Student: A tyrosine in one of the target's loops lies against the binder's second helix. The target is a putative orfan protein from Tupanvirus, possibly just one domain of it: MMHFENLSEEEIIENRDKICFSHLLNNRKLSVPTLEKLLGYINLKQTLITQDLTPEFVVNFVLNEEYQEEDDEKTITIDLILQHQKFCRDDILKLYNNN

The starting design is this 81-residue minibinder: MSELSEEYRRVAERLREAKPPAYARIRGEAFYAFEQGVPIEEVEELIAELIERLVPGMPEEDARALVQHFALEFLEAAAQQ

Predicted complex (target, then binder):
Amino acid sequence: MMHFENLSEEEIIENRDKICFSHLLNNRKLSVPTLEKLLGYINLKQTLITQDLTPEFVVNFVLNEEYQEEDDEKTITIDLILQHQKFCRDDILKLYNNN
Amino acid sequence: MSELSEEYRRVAERLREAKPPAYARIRGEAFYAFEQGVPIEEVEELIAELIERLVPGMPEEDARALVQHFALEFLEAAAQQ
């Protein structure tokens, strides 16, 4: 019986080699710092659709080719991001202009 | 431990050392399916699909060995219950 939904975020990180993240992400929200420690273990498109992210996370990882390992991650559009996240286009543009 | 089982384990250890997140993700997704009652033959197909997706370019012989490694691990775990 899988019950990863009840683990603390520290326990999720410690057990990341034993967790079905496709199921976990559909069933609970994780903090951005925890999601950062799970890079490589989580699909970025699913993460974008299911989690509350920051503009920094999106620019640094979701839109970064170095972190887009699967084909579906490479097709993520700005429109999809804005559809699922609470920030706006200007929040993303500010980050491009500042860094 | 049979020579085939040892060979499968060596392939798995090489992946775990070279690409730990890919190894863990394949194992985690497949074990969850197995625990949900998916027949082992279908779990094996899922593992093969995950290998193609997450470790493109793995030699086919190694991919088959890795599928067998996880299947044996999962079946052994089920036998302990």

How should I read the results?

Tutor: Every structure and every statement about binding here is computed, not measured. Each round is compared with the parent sequence, meaning the best design so far.

Student: What does E29R do, in helix 2?

Tutor: Predicted binding is much weaker. The binder's Glu29 hydrogen-bonds to the target's Ser22, including its backbone, while the arginine variant cannot be placed reliably. Arginine donates hydrogen bonds where an acceptor is probably needed.

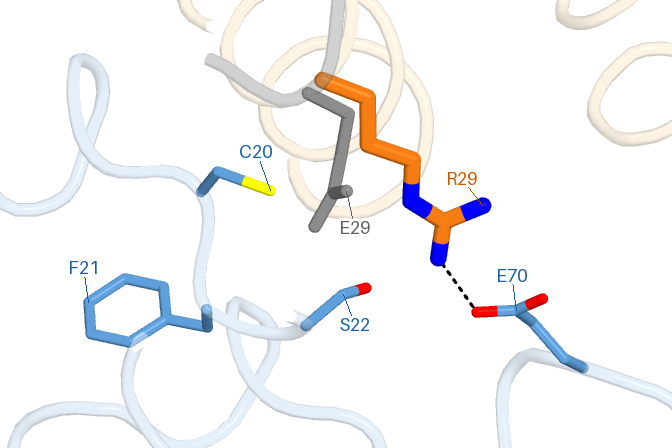
E29R near the target's Cys20, Phe21, Ser22 and Glu70, with the old side chain gray, the new one orange and target residues blue. Dashes in these pictures mark polar contacts in a single prediction; some don't hold up in repeat predictions, and the text doesn't count them.

Student: And P56K, in a binder loop?

Tutor: It is expected to enhance affinity. Pro56 has no lasting contact, whereas lysine forms a salt bridge with the target's Asp71. That charge pair seems to outweigh the lost packing of the binder's Arg53 against the target's Glu70. Lys56 joins the parent sequence.

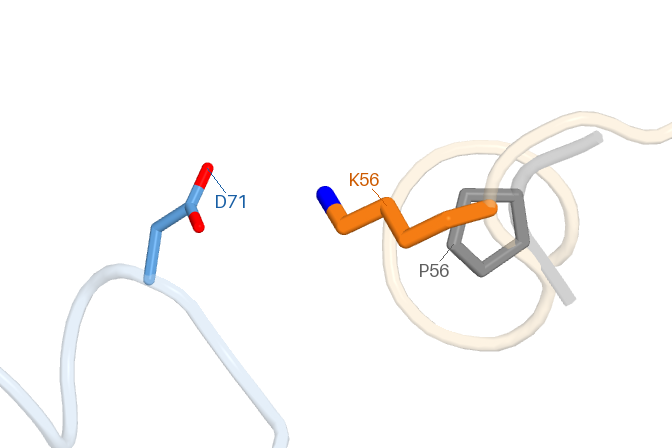
P56K beside the target's Asp71.

Student: What about P21K, in helix 2?

Tutor: The predicted effect is negative. Like proline, lysine rests against the target's Gly40 and Tyr41, and it adds a hydrogen bond to the Leu39 backbone. However, the binder's Tyr32 loses contact with the target's Phe4, which may offset that gain. Pro21 stays.

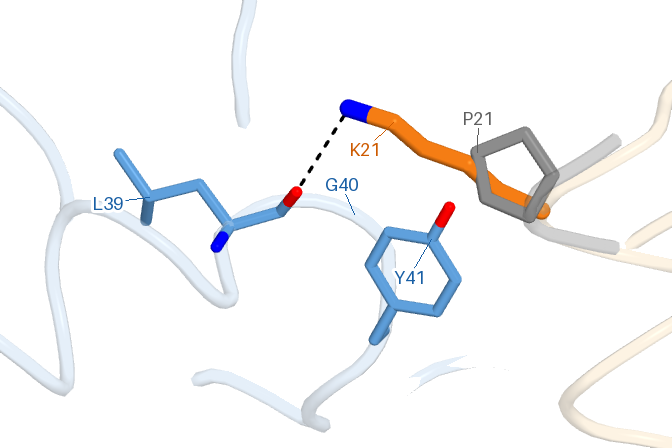
P21K with the target's Leu39, Gly40 and Tyr41.

Student: Does A18S, in helix 1, change anything?

Tutor: Predicted binding is essentially unchanged. Neither alanine nor serine engages the target steadily, so the added hydroxyl has no partner there. The parent sequence keeps Ala18.

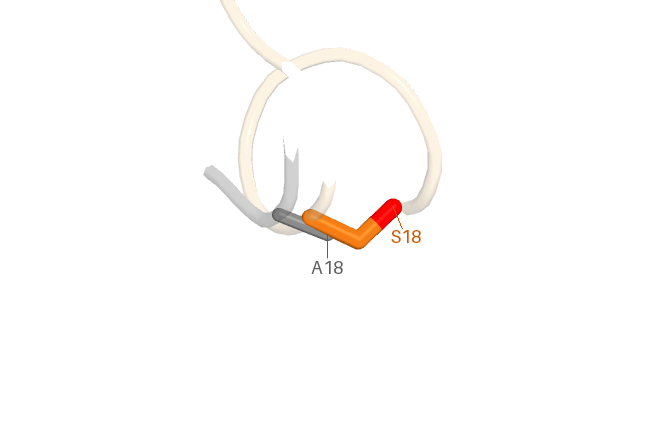
A18S, with no target residue close enough to draw.

Student: How do R25T and K56R fare together?

Tutor: They are predicted to destabilize the complex severely. The binder's Arg25 lies along the target's Tyr41, hydrogen-bonds to its backbone and pairs with Glu70, while Lys56 pairs with Asp71. With both replaced, the binding position becomes uncertain. Short, neutral threonine is the likelier culprit, since K56R preserves charge, but neither edit is tested alone.

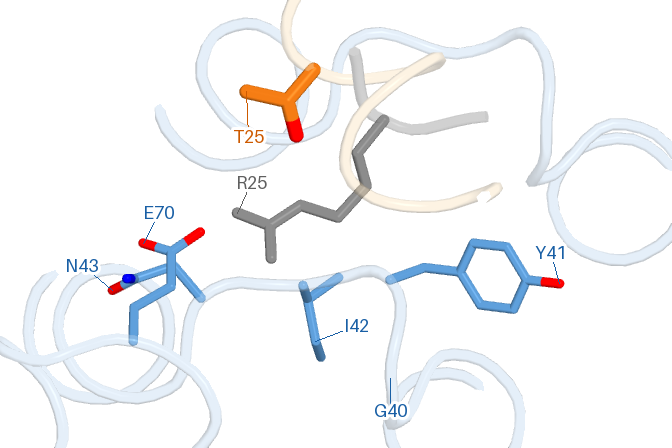
R25T amid the target's Gly40, Tyr41, Ile42, Asn43 and Glu70.

Student: What happens with G28R, in helix 2?

Tutor: It is expected to reduce affinity sharply. Gly28 only grazes the target's Ile19 and Cys20, and arginine yields no dependable arrangement. The helix probably runs too close to that loop to admit a long, charged side chain.

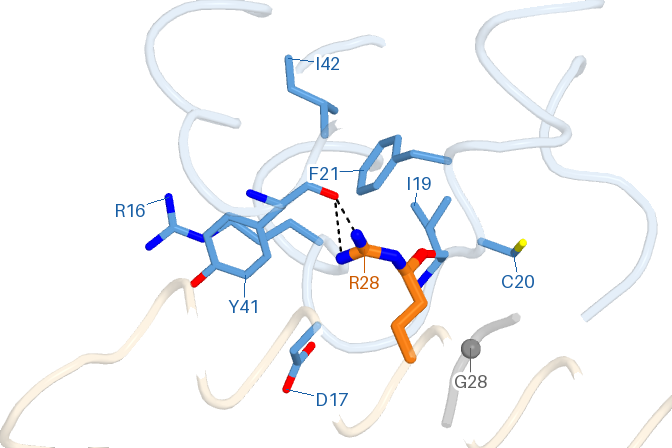
G28R among the target's Arg16, Asp17, Ile19, Cys20, Phe21, Tyr41 and Ile42.

Student: And P21L?

Tutor: Predicted binding is far weaker. Proline fits against the target's Gly40 and Tyr41, but the leucine variant finds no convincing placement. Its branched shape may fit poorly, and it lacks lysine's ability to hydrogen-bond through its side chain.

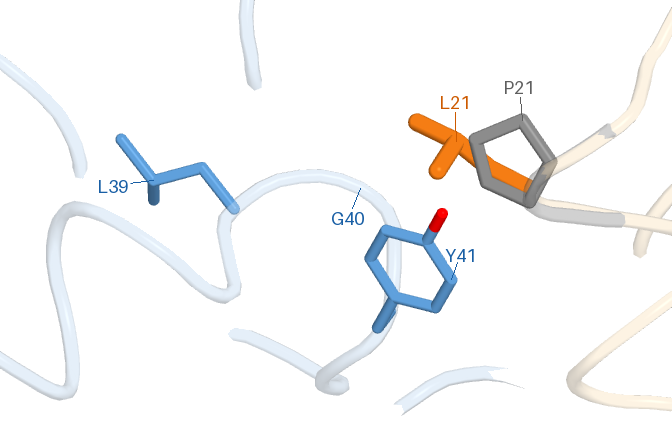
P21L laid onto the earlier design's pose, beside the target's Leu39, Gly40 and Tyr41.

Student: What does G28A give?

Tutor: The predicted effect is strongly positive. Where glycine only brushes the target's Ile19 and Cys20, alanine nestles against Lys18 and Ile19. Its methyl group plausibly fills a small gap, and alanine also favors a helix more than glycine does. Ala28 is carried forward alongside Lys56.

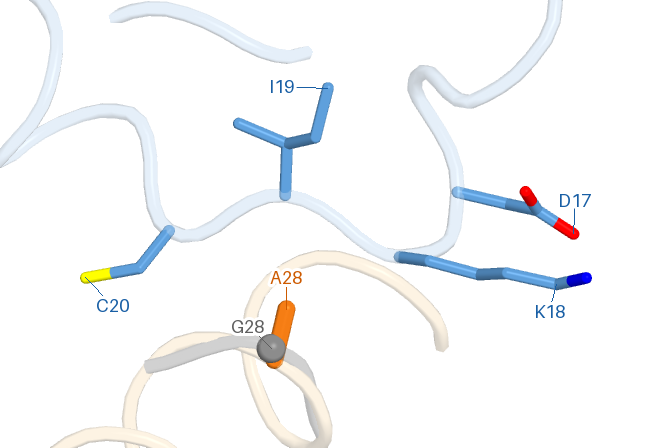
G28A against the target's Asp17, Lys18, Ile19 and Cys20.

Student: How about P21R?

Tutor: The predicted effect is about neutral. Arginine retains proline's contacts with the target's Gly40 and Tyr41 and hydrogen-bonds to the Leu39 backbone. It also approaches the target's similarly charged Arg16, and the binder's Ala24 loses touch with Tyr41. Gains and costs may cancel, and Pro21 remains.

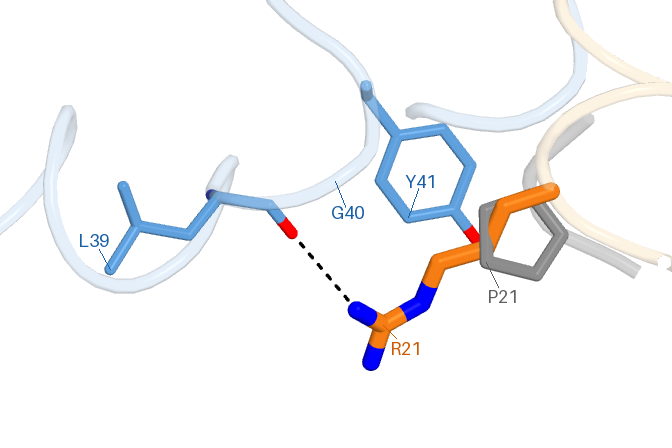
P21R with the target's Leu39, Gly40 and Tyr41.

Student: What comes of A24Y, in helix 2?

Tutor: Expected affinity hardly moves. Alanine touches the target's Asp17 and Tyr41; tyrosine keeps only Asp17, while the binder's Arg25 gains contact with the target's Ile42. This looks like an even trade, and the edit is not kept.

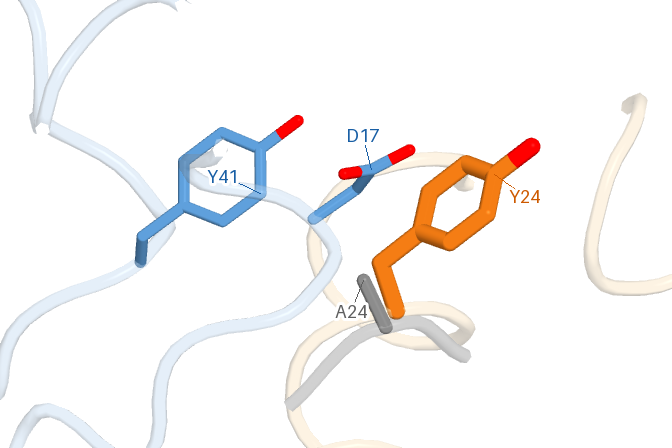
A24Y near the target's Asp17 and Tyr41.

Student: And R53G with L54Q, in helix 3?

Tutor: Predicted binding is much weaker. The binder's Arg53 forms a salt bridge with the target's Glu70, and Leu54 leans on that same residue. The variant has no trustworthy placement. Lost charge, lost nonpolar contact or a helix loosened by glycine could each contribute; the edits cannot be separated.

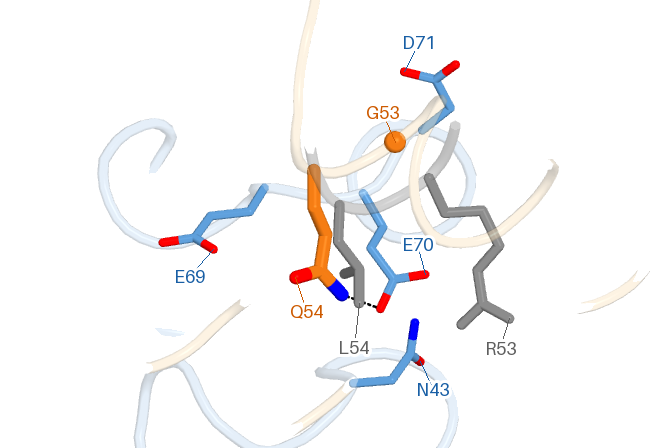
R53G and L54Q near the target's Asn43, Glu69, Glu70 and Asp71.

Student: What is the effect of Y32T, in helix 2?

Tutor: It is predicted to destabilize the complex greatly. Tyr32 covers the target's Cys20 and His23 and hydrogen-bonds to the histidine, while threonine retains only Cys20. The binder's Glu29 also loses its bond to the target's Ser22 backbone. Threonine has a hydroxyl too, but apparently lacks the ring's reach and surface.

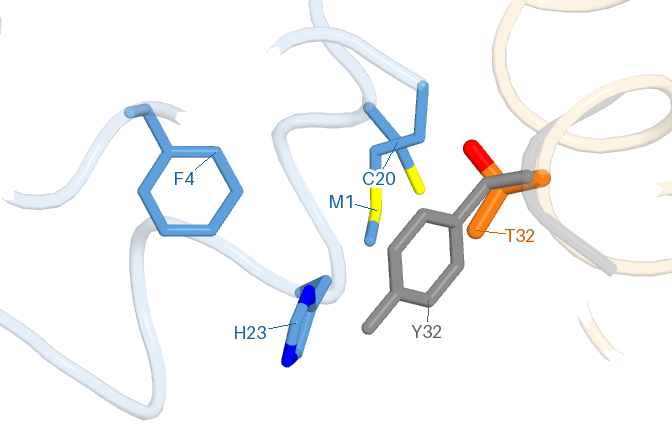
Y32T with the target's Met1, Phe4, Cys20 and His23.

Student: What if P21K is combined with E44R, in helix 3?

Tutor: Predicted binding is stronger, and both enter the parent sequence. Lys21 preserves the contacts with the target's Gly40 and Tyr41 and adds the Leu39 backbone bond, though the binder's Ala24 leaves Tyr41. Neither Glu44 nor Arg44 touches the target consistently, but a more positive binder might suit this acidic protein. The earlier P21K round had a parent with Gly28, so neither edit can take sole credit, and the contacts do not explain the reversal.

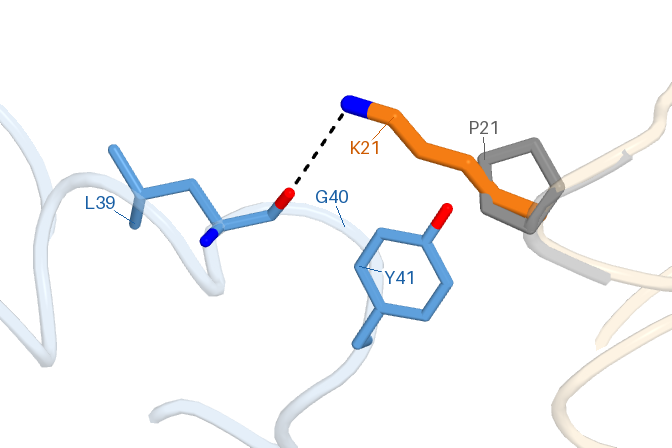
P21K beside the target's Leu39, Gly40 and Tyr41.

Student: How does E29V do?

Tutor: A large reduction in affinity is expected. Glu29 now sits against the target's Cys20 and Ser22 as well as hydrogen-bonding to the serine. Valine's short, nonpolar side chain cannot make such bonds, which may be why the variant has no well-defined position.

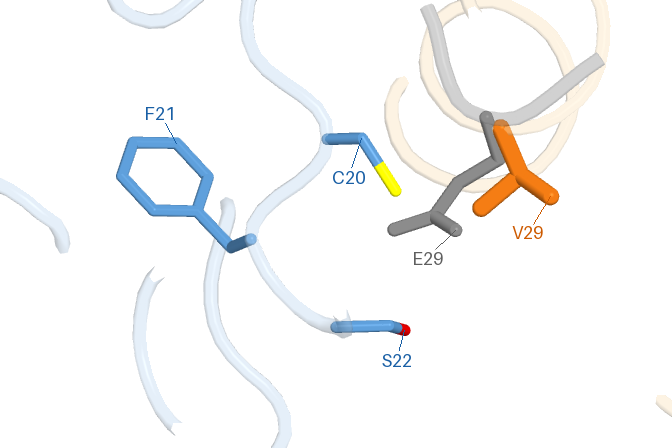
E29V by the target's Cys20, Phe21 and Ser22.

Student: And A28G?

Tutor: The predicted effect is strongly negative. Alanine's fit against the target's Lys18 and Ile19 gives way to faint contact with Ile19 and Cys20, and the binder's Arg25 loses its bond to the target's Tyr41 backbone. The methyl group may therefore help seat neighboring residues too. Ala28 stays.

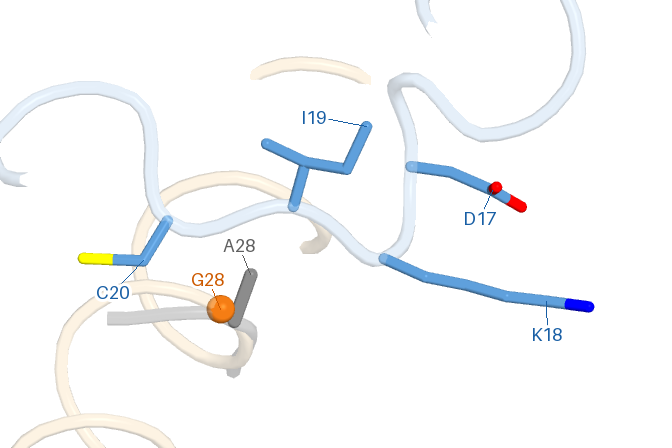
A28G with the target's Asp17, Lys18, Ile19 and Cys20.

Student: What about E35T, in helix 2?

Tutor: Predicted binding is about the same. Glu35 touches the target's Met1 and threonine does not, suggesting that this contact at the chain's tip contributes little. The parent sequence is unchanged.

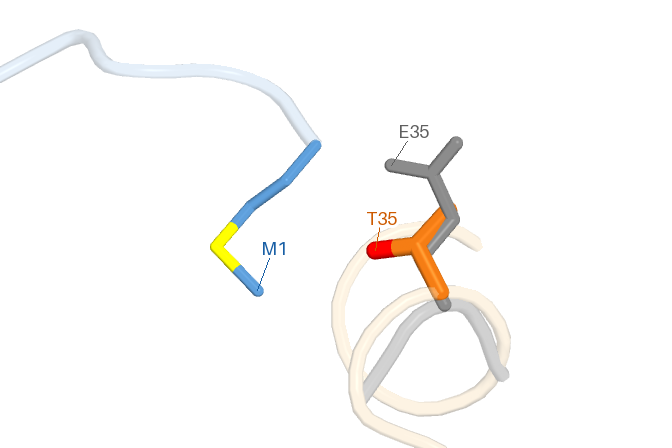
E35T near the target's Met1.

Student: And E29L?

Tutor: It is predicted to destabilize the complex markedly. Leucine is nearer glutamate's size, but cannot replace its hydrogen bonds to the target's Ser22, and no reliable arrangement emerges. Arginine, valine and leucine all lack a side-chain acceptor, which likely explains their shared outcome.

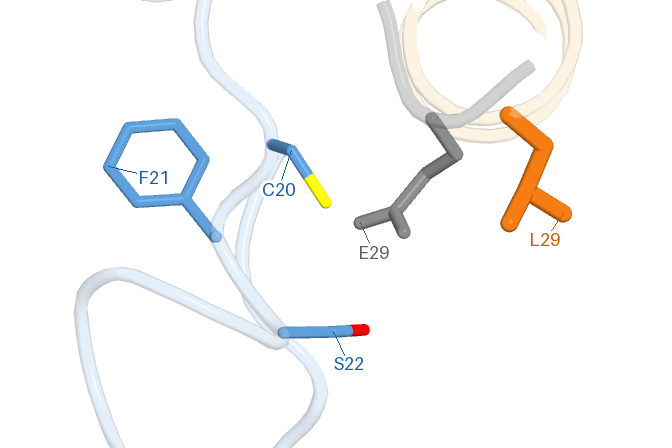
E29L by the target's Cys20, Phe21 and Ser22.

Student: Which design comes out best overall?

Tutor: The one carrying P21K, G28A, E44R and P56K. Its modelled interface is confident, and its predicted binding is far stronger than the starting design's. Its sequence is: MSELSEEYRRVAERLREAKPKAYARIRAEAFYAFEQGVPIEEVRELIAELIERLVKGMPEEDARALVQHFALEFLEAAAQQ

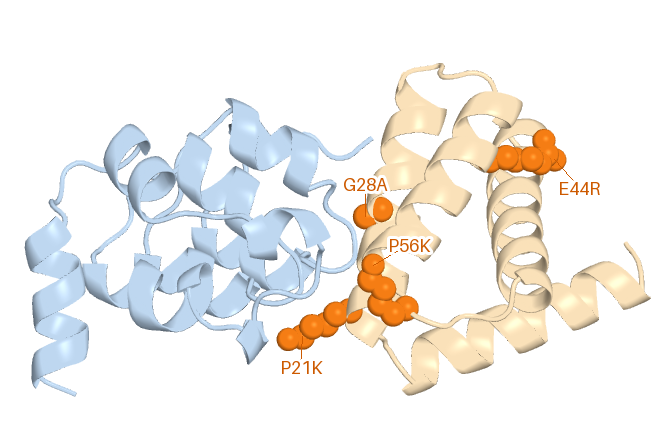
The final complex, with the target pale blue, the binder pale orange and side chains that differ from the start as orange spheres.

Student: So what does this target want from a binder?

Tutor: The predictions favor a closely fitted helix 2. That means a small alanine at 28 against the target's Lys18 and Ile19, a hydrogen-bond-accepting glutamate at 29 for Ser22, and a tyrosine at 32 spanning Phe4, Cys20 and His23.

They also favor positive charges facing the target's acidic residues: Lys56 for Asp71, and Arg25 and Arg53 for Glu70, with Leu54 alongside. The evidence for those last three comes only from paired edits. Position 21 depends on context, with lysine favored in the company of Ala28 and Arg44, while positions 18, 24 and 35 tolerate the replacements tried.

The things to avoid, on these predictions, are leucine at 21, either glycine or a bulky arginine at 28, nonpolar or positive side chains at 29, a short substitute for Tyr32, and stripping away the arginines around the target's Glu70.